# Designing a nanobody against a DsrH/TusB family protein

The target is a DsrH/TusB family sulfur metabolism protein from an unclassified Psychrosphaera.

Target sequence: MTTTNSLHILFTSDQWNNVKQLLSSGDKVVFTQDAVYRLPTIKPIDNISFFARELDCSARHIRENEHFEMINDLQWVEFCESANNILSW

Starting nanobody, numbered sequentially along the chain: QVQLVESGGGLVQAGGSLRLSCGASGTTISLYNVGWYRQASGKQRELVASILPGGTTHYADSVKGRFTISRDNAKNTVYLQMNSLKPEDTAVYYCKAFRIEPGAYYLYWGQGTQVTVSS

Computed backbone of the complex, before any changes:
Amino acid sequence: MTTTNSLHILFTSDQWNNVKQLLSSGDKVVFTQDAVYRLPTIKPIDNISFFARELDCSARHIRENEHFEMINDLQWVEFCESANNILSW
Amino acid sequence: QVQLVESGGGLVQAGGSLRLSCGASGTTISLYNVGWYRQASGKQRELVASILPGGTTHYADSVKGRFTISRDNAKNTVYLQMNSLKPEDTAVYYCKAFRIEPGAYYLYWGQGTQVTVSS
Repeated sequence: MTTTNSLHILFTSDQWNNVKQLLSSGDKVVFTQDAVYRLPTIKPIDNISFFARELDCSARHIRENEHFEMINDLQWVEFCESANNILSW
Repeated sequence: QVQLVESGGGLVQAGGSLRLSCGASGTTISLYNVGWYRQASGKQRELVASILPGGTTHYADSVKGRFTISRDNAKNTVYLQMNSLKPEDTAVYYCKAFRIEPGAYYLYWGQGTQVTVSS
């Protein structure tokens, strides 16, 4: 059994299918850099929270939608500091 | 081999100032998220201040307006300027650097430096 919430950080859109296979209830996924290009077509997954760095979305003209939350640099630091486990993709 | 070495701690009277240094070797510190943490006797380690590669800073509420984190890239060093020190600031202060890359997560801690603030 796994009792930890993991923070998954994606840098490219081509890793999303691999990440999906490893998600556990309560996990958070943060899309960064080119990974934000996946967000316009992202579909909700039960008990999984989706986020994207505001800076990366702005640079790539990715608009917010109801399936993810944009986070600023302060929130980014807080996520990384509070995570029980960090997985980088 | 990456190493972080803290210095600048010591004994100081309340109201005084200290500057802590976190010197990095074996890497370029400006590529890292760098934070200062402190741990008072019998308490959990807590984040005091952090600086991101782009220069954005974050501070714990208990130190806002008194402490300043900064980076000198030429010296490969991150600083914590601590002003208006209070006895409750007494703790061991640690430098932590982390960097997240595709497929990799790097985390380094320094050894810690003691700060003691007398009343």

All structures and outcomes here are computed predictions, and none has been tested in the lab.

## CDR2 and the helical face

Q: The first design is His58Val/Lys96Ser. His58, in CDR2, rests on target Leu74, and Lys96, in CDR3, forms a salt bridge with target Glu81. Does predicted binding get worse or better?

A: Better, most likely, and this design becomes the incumbent. Val58 touches target Asp73 as well as Leu74, and binder Leu47 and Ser50 now meet target Val77. The salt bridge disappears, as does a hydrogen bond from binder Tyr37 to Glu81. A compact hydrophobic side chain may let the helix sit closer, though the two edits cannot be separated.

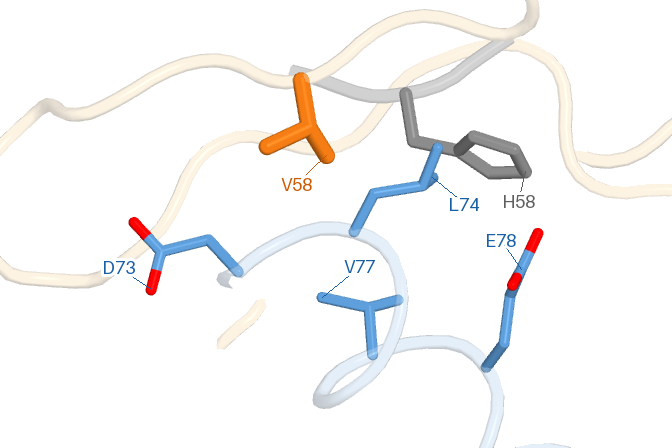
His58Val beside target Asp73, Leu74, Val77 and Glu78, with the old side chain gray, the new one orange and the target's residues blue. These views use one predicted model apiece and draw its polar contacts as dashes; the discussion ignores those that don't recur across predictions.

Q: Val58 lies against target Asp73 and Leu74, while Glu101 in CDR3 hydrogen-bonds through its backbone to target Ser88. Is Val58Ile/Glu101Arg predicted to bind worse than the incumbent?

A: Yes, it is worse. Ile58 additionally reaches target Val77, and Arg101 keeps the backbone bond, so the contacts offer no clear explanation. Extra bulk or the charge reversal could be responsible.

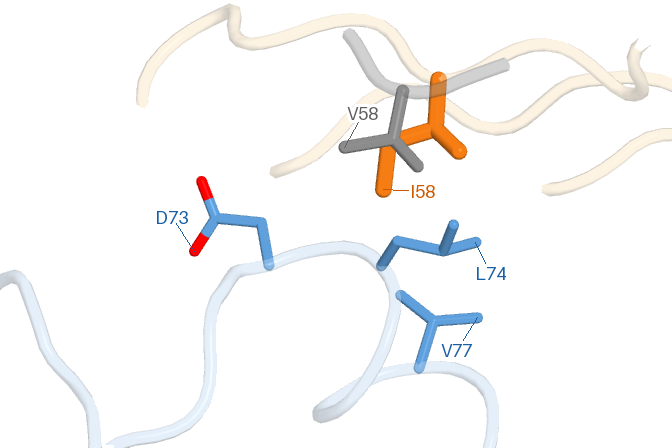
Val58Ile with target Asp73, Leu74 and Val77.

## CDR3 and its surroundings

Q: Ile100 nestles among target Ile9, Phe11, Trp76 and Cys80, and Pro102 leans on Phe11. Does Ile100Thr/Pro102Glu reduce predicted affinity?

A: Yes, sharply, and the nanobody has no reliable predicted position on the target. Polar and charged side chains probably suit this hydrophobic patch poorly, and removing proline may also loosen the loop.

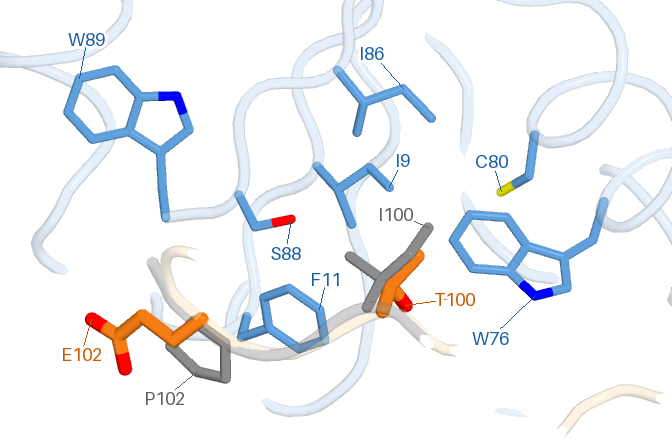
Ile100Thr/Pro102Glu with target residues including Ile9, Phe11, Trp76 and Cys80.

Q: Leu52 in CDR2 touches target Asp73, and Tyr105 in CDR3 covers target Ile86. Does Leu52Arg/Tyr105Glu make modelled binding worse or better?

A: Much worse, most likely, with no trustworthy arrangement of the complex. Glutamate would be a poor partner for the hydrophobic Ile86. Arginine might pair with Asp73, but it could also crowd the site or repel target Arg53.

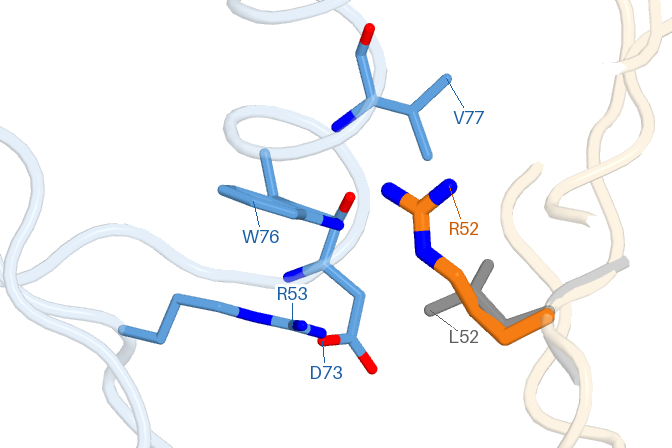
Leu52Arg, laid onto the earlier design's pose, with target Arg53, Asp73, Trp76 and Val77.

Q: Ile100 and Pro102 occupy the patch around target Phe11, and Gly103 bonds backbone to backbone with target Ser88. Is Ile100His/Pro102Asn/Gly103Gln expected to bind worse than the incumbent?

A: Yes, far worse, and again the predicted placement is uncertain. This is another polar replacement of both Ile100 and Pro102, which strengthens the inference that the patch needs nonpolar partners.

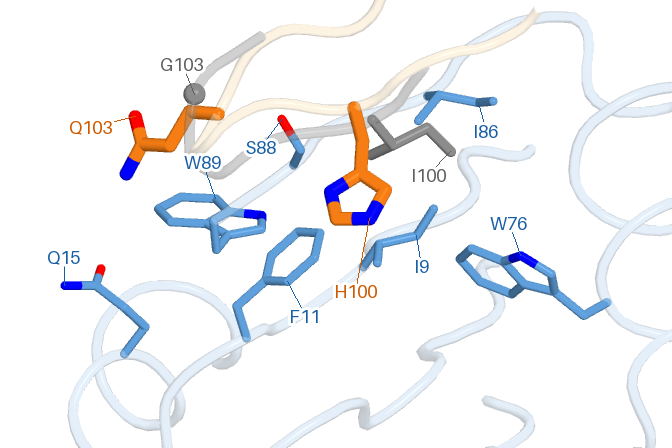
Ile100His and Gly103Gln, laid onto the earlier design's pose, with target residues including Phe11, Trp76 and Ser88.

Q: Val58 meets target Asp73 and Leu74, Gly103 pairs with target Ser88, and Tyr105 sits on target Ile86. Does Val58Leu/Gly103Gln/Tyr105Leu lower computed affinity?

A: Yes, it lowers it. Gln103 and Leu105 preserve their predecessors' contacts. Leu58 extends to target Val77, but binder Ser50 loses touch with that residue, and binder Ala104 loses a backbone bond to Ser88. A larger residue at 58 may shift the fit, although any of the three edits could contribute.

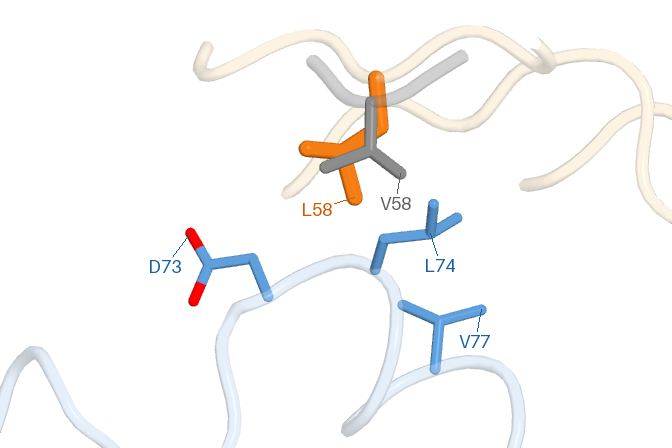
Val58Leu with target Asp73, Leu74 and Val77.

## The acidic residues and the strand

Q: Thr56 in CDR2 only grazes target Asp73, Ser96 has no lasting contact, and Tyr105 rests on target Ile86. Is predicted binding worse or better with Thr56Arg/Ser96Lys/Tyr105Val?

A: Better, most likely, making this the new incumbent. Arg56 lies against Asp73 and forms a salt bridge with it, despite the nearby positive charge of target Arg53. Lys96 recovers its bridge to target Glu81. Val105 still touches Ile86, now joined by binder Ile100, while Ala104 gives up its bond to target Ser88. Pairing with both acidic residues plausibly helps, and the smaller valine may make room for Ile100.

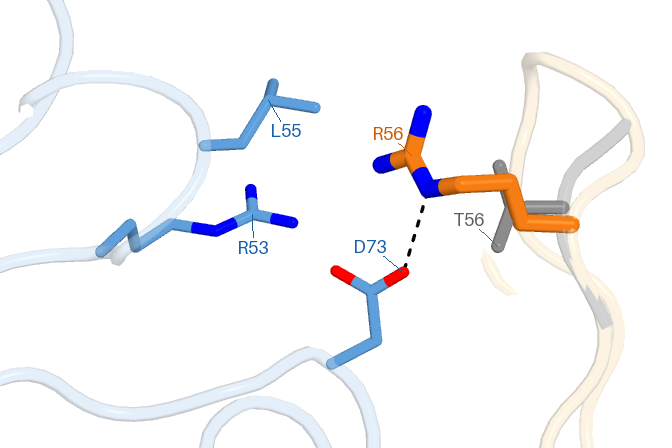
Thr56Arg with target Arg53, Leu55 and Asp73.

Q: Ser50 in CDR2 contacts target Val77, and Pro102 contacts target Phe11. Is Ser50Thr/Pro102Leu a worse predicted binder than the incumbent?

A: Yes, by a wide margin. Thr50 stays on Val77, but Leu102 touches target Trp89 instead of Phe11. Hydrophobicity may not be enough at 102, where proline's ring could set the loop's shape. The added methyl group at 50 is also a suspect.

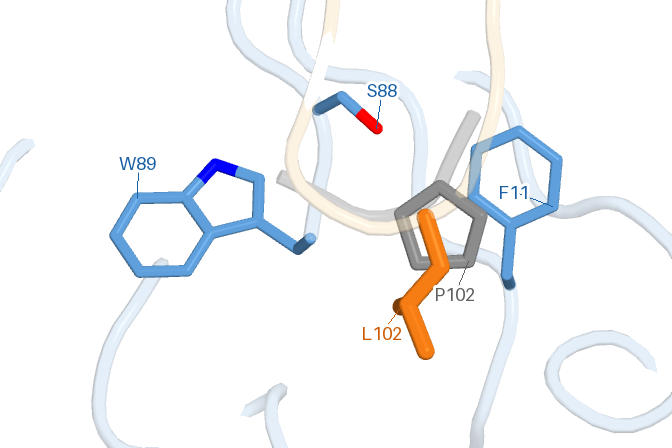
Pro102Leu with target Phe11, Ser88 and Trp89.

Q: Tyr59 in CDR2 brushes target Leu74, and Glu101 makes its backbone bond to target Ser88. Does Tyr59Trp/Glu101Leu reduce expected affinity?

A: No, it leaves it about as it is, and the incumbent stays. Trp59 makes no consistent contact, and Leu101 retains the bond. That bond uses the main chain, which probably explains why such a different side chain is tolerated.

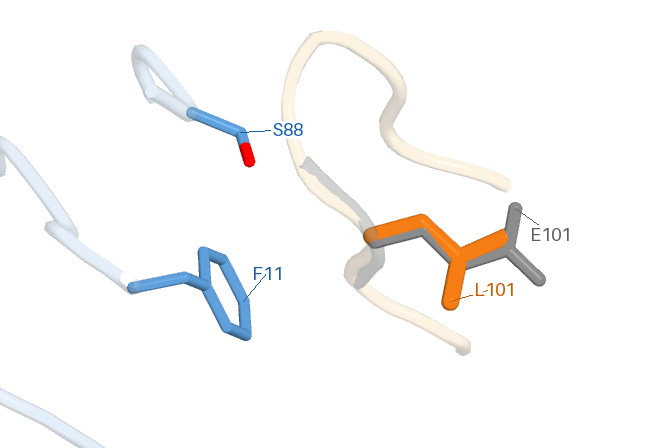
Glu101Leu with target Phe11 and Ser88.

Q: Arg56 bridges to target Asp73. In CDR3, Phe98 lies across target Val77 and Cys80, and Ala104 just reaches target Ser88. Which way does Arg56Asn/Phe98Tyr/Ala104Leu move predicted binding?

A: Strongly toward worse. Asn56 offers Asp73 only a neutral hydrogen bond, Tyr98 keeps Cys80 but leaves Val77, and Leu104 remains marginal. Binder Lys96 also stops packing against target Glu81. The lost charge pair and a hydroxyl beside a nonpolar surface are both plausible costs.

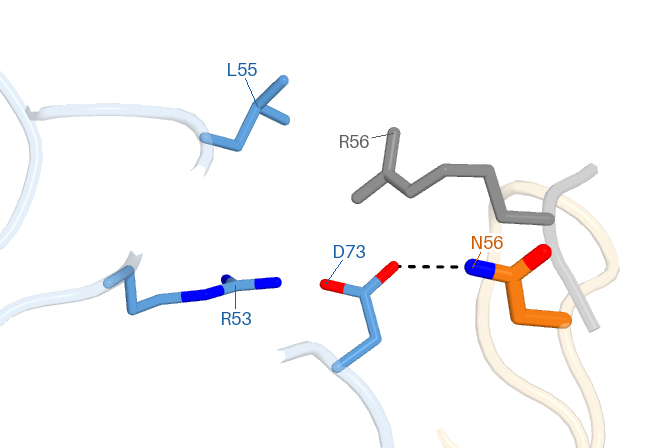
Arg56Asn with target Arg53, Leu55 and Asp73.

Q: Lys96 lies against target Glu81 in a salt bridge, and Val105 touches target Ile86. Is Lys96Tyr/Val105Tyr modelled as binding worse than the incumbent?

A: Yes, it is worse. Tyr96 loses the bridge and only skims target Val77. Tyr105 keeps Ile86 and hydrogen-bonds to the backbone of target Cys80, but binder Ile100 no longer reaches Ile86. New contacts from binder Leu47 to target Leu74 and from Ala104 to target Ser88 apparently do not compensate.

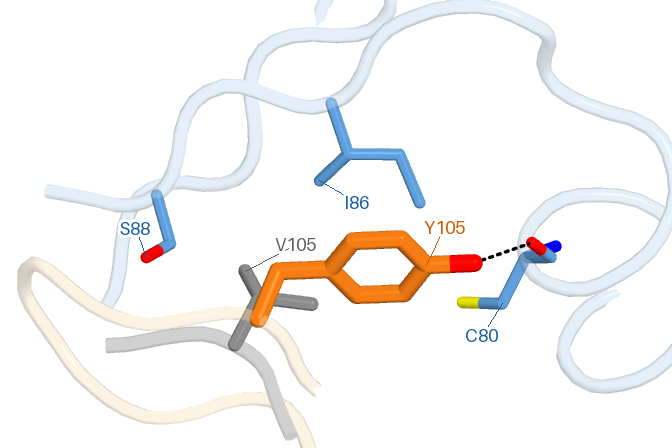
Val105Tyr with target Cys80, Ile86 and Ser88.

## The CDR3 tip and the CDR2 edge

Q: Gly103 makes a backbone hydrogen bond to target Ser88, while Leu107, later in CDR3, has no regular target contact. Does Gly103Phe/Leu107Ser reduce predicted affinity?

A: No, it raises it, and both edits enter the incumbent. Phe103 bonds backbone to backbone with Ser88 and lays its ring against target Gln15 and Trp89. Ser107 stays clear of the target. The aromatic packing may help, but an indirect effect of Ser107 on the loop is also possible.

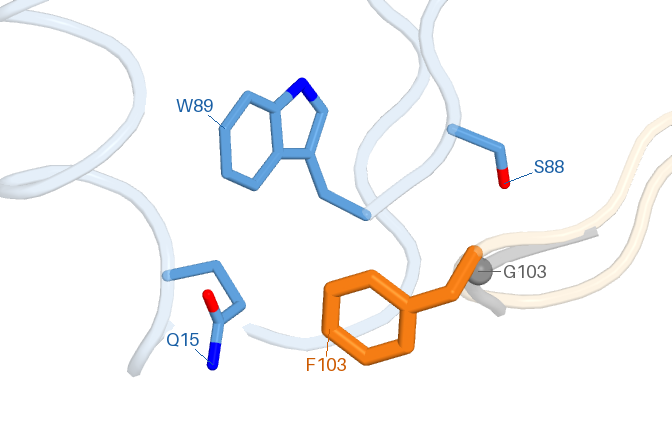
Gly103Phe with target Gln15, Ser88 and Trp89.

Q: Arg56 now touches target Leu55 while bridging to target Asp73, and Val58 meets Asp73 and target Leu74. Does computed binding get worse or better with Arg56Ser/Val58Ile?

A: Worse, most likely. Ser56 hardly reaches Asp73. Ile58 gains target Val77, but binder Leu47 and Phe98 both lose it. The likely costs are the missing arginine contacts and a larger residue at 58 displacing its neighbors.

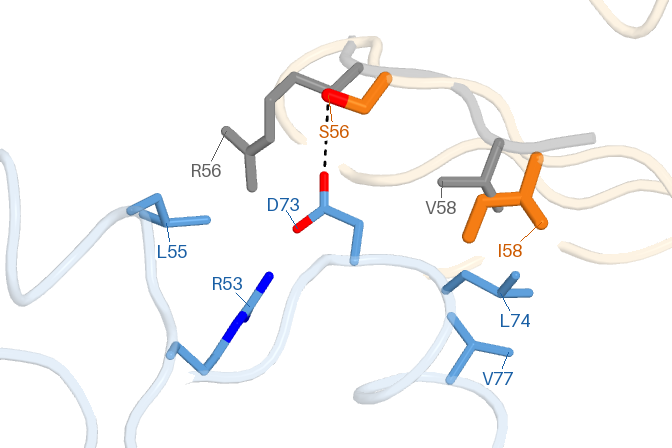
Arg56Ser/Val58Ile with target Arg53, Leu55, Asp73, Leu74 and Val77.

Q: Leu52 rests on target Asp73, Glu101 and Phe103 both bond to target Ser88, and Phe103 also covers target Gln15 and Trp89. Is Leu52Val/Glu101Val/Phe103Leu predicted to bind worse than the incumbent?

A: Yes, much worse. Val52 scarcely touches Asp73. Val101 keeps its bond, while Leu103 retains one bond to Ser88 but loses the backbone pairing and the ring's contacts. Binder Ile100 also leaves target Cys80. Several small losses may add up here.

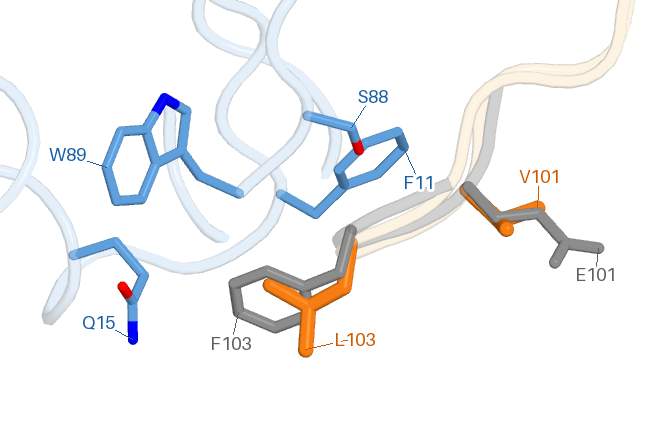
Glu101Val and Phe103Leu with target Phe11, Gln15, Ser88 and Trp89.

Q: Arg56 contacts target Leu55 and Asp73, close to target Arg53, and Val58 contacts Asp73 and target Leu74. Does Arg56Lys/Val58Thr lower modelled affinity?

A: Yes, greatly, although the contacts change little. Lys56 keeps the salt bridge but not Leu55, and Thr58 touches the same residues as valine. Arginine's broad, flat end may fit better than lysine's amine, or threonine's hydroxyl may be unwelcome beside Leu74.

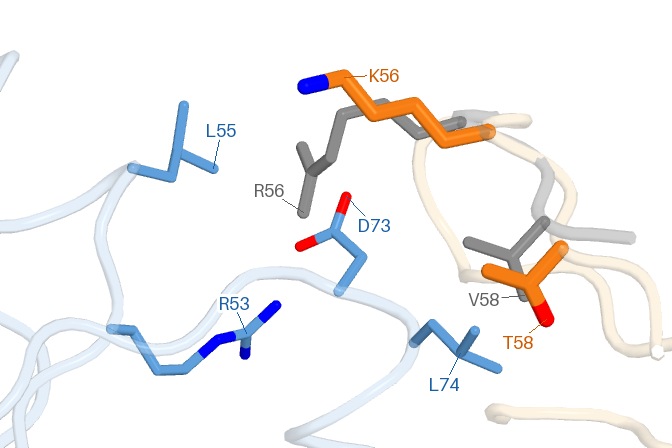
Arg56Lys/Val58Thr with target Arg53, Leu55, Asp73 and Leu74.

Q: From those same contacts, with Arg56 and Val58 both on target Asp73, does Arg56Lys/Val58Met make predicted binding worse or better?

A: Far worse, most likely. Lys56 again holds the bridge without target Leu55. Met58 keeps target Leu74 but trades Asp73 for target Val77, which binder Leu47 loses. Two large drops with lysine suggest that positive charge is not enough at 56, though both designs also give up Val58.

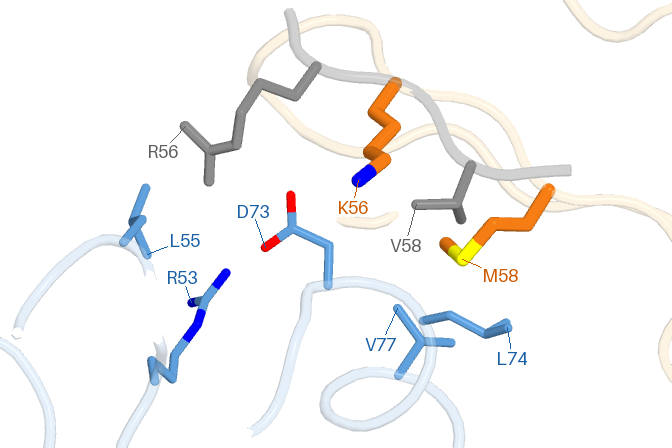
Arg56Lys/Val58Met with target Arg53, Leu55, Asp73, Leu74 and Val77.

Q: Ser50 touches target Val77, and Phe103 engages target Gln15, Ser88 and Trp89. Is Ser50Ile/Phe103Met expected to bind worse than the incumbent?

A: Yes, far worse. Met103 keeps only the Ser88 bonds, and binder Ala104 adds another. Ile50 stays on Val77, but binder Leu47 and Phe98 lose it. As with threonine earlier, a branched side chain at 50 may prop the surfaces apart.

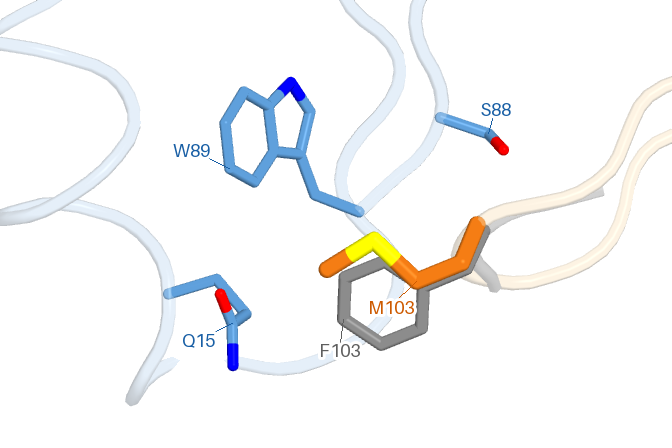
Phe103Met with target Gln15, Ser88 and Trp89.

Q: Leu31 in CDR1 has no stable target contact, Glu101 and Phe103 bond to target Ser88, and Phe103's ring meets target Gln15 and Trp89. Does Leu31Asp/Glu101Leu/Phe103Gly reduce predicted affinity?

A: No, it leaves it roughly unchanged, so the incumbent stands. Asp31 is also away from the target, and Leu101 and Gly103 maintain the backbone bonds. Losing the ring's contacts has little net effect, so Phe103 may be dispensable, unless the other edits offset its removal.

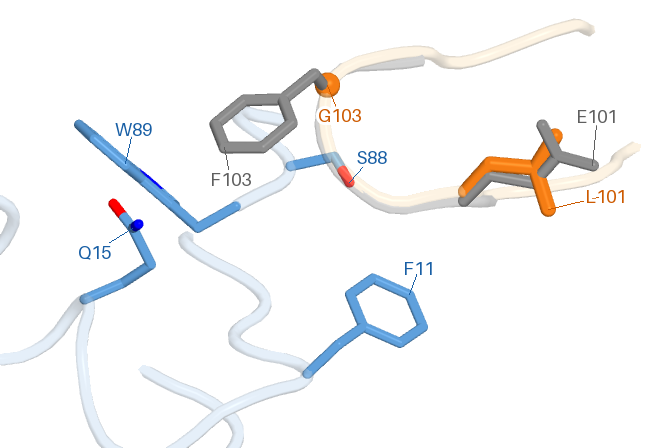
Glu101Leu and Phe103Gly with target Phe11, Gln15, Ser88 and Trp89.

## What the target wants

The best design carries Thr56Arg/His58Val/Gly103Phe/Tyr105Val/Leu107Ser, with Lys96 back as it began. It is predicted to bind far better than the starting nanobody, with moderate confidence in the modelled interface.

Final sequence: QVQLVESGGGLVQAGGSLRLSCGASGTTISLYNVGWYRQASGKQRELVASILPGGRTVYADSVKGRFTISRDNAKNTVYLQMNSLKPEDTAVYYCKAFRIEPFAVYSYWGQGTQVTVSS

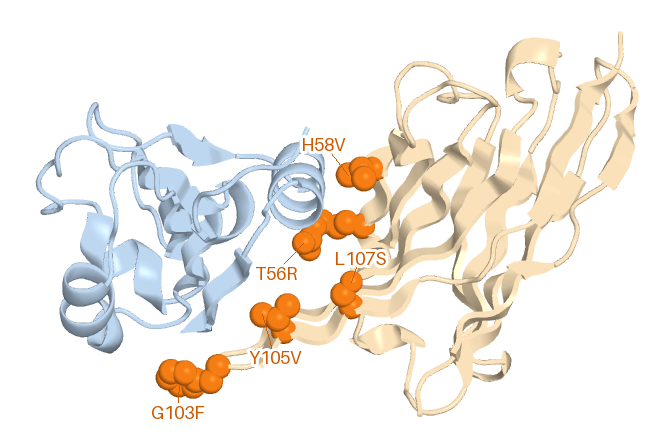
The whole final complex, with the target pale blue, the binder pale orange and side chains that differ from the start as orange spheres.

Every design changed several residues, so preferences at single positions remain inferences. In CDR3, the predictions favor a nonpolar core: Ile100 among target Ile9, Phe11, Trp76, Cys80 and Ile86, Pro102 on Phe11, Phe98 across target Val77 and Cys80, and a compact Val105 on Ile86. Binder positions 101 and 103 hold target Ser88 through their backbones. Glutamate or leucine serves at 101, and phenylalanine or glycine at 103.

In CDR2, they favor a small Ser50 against target Val77, Leu52 on target Asp73, Val58 on Asp73 and target Leu74, and Arg56 bridging to Asp73 while touching target Leu55. Framework Leu47 and Tyr37 add packing on target Val77 and Glu81. Lys96 can pair with Glu81, but that bridge is not a steady feature of the final model.

The predictions argue against polar residues at binder positions 100 and 102, added charges at 52 and 105, branched side chains at 50, larger or polar replacements for Val58, and exchanging Arg56 even for lysine.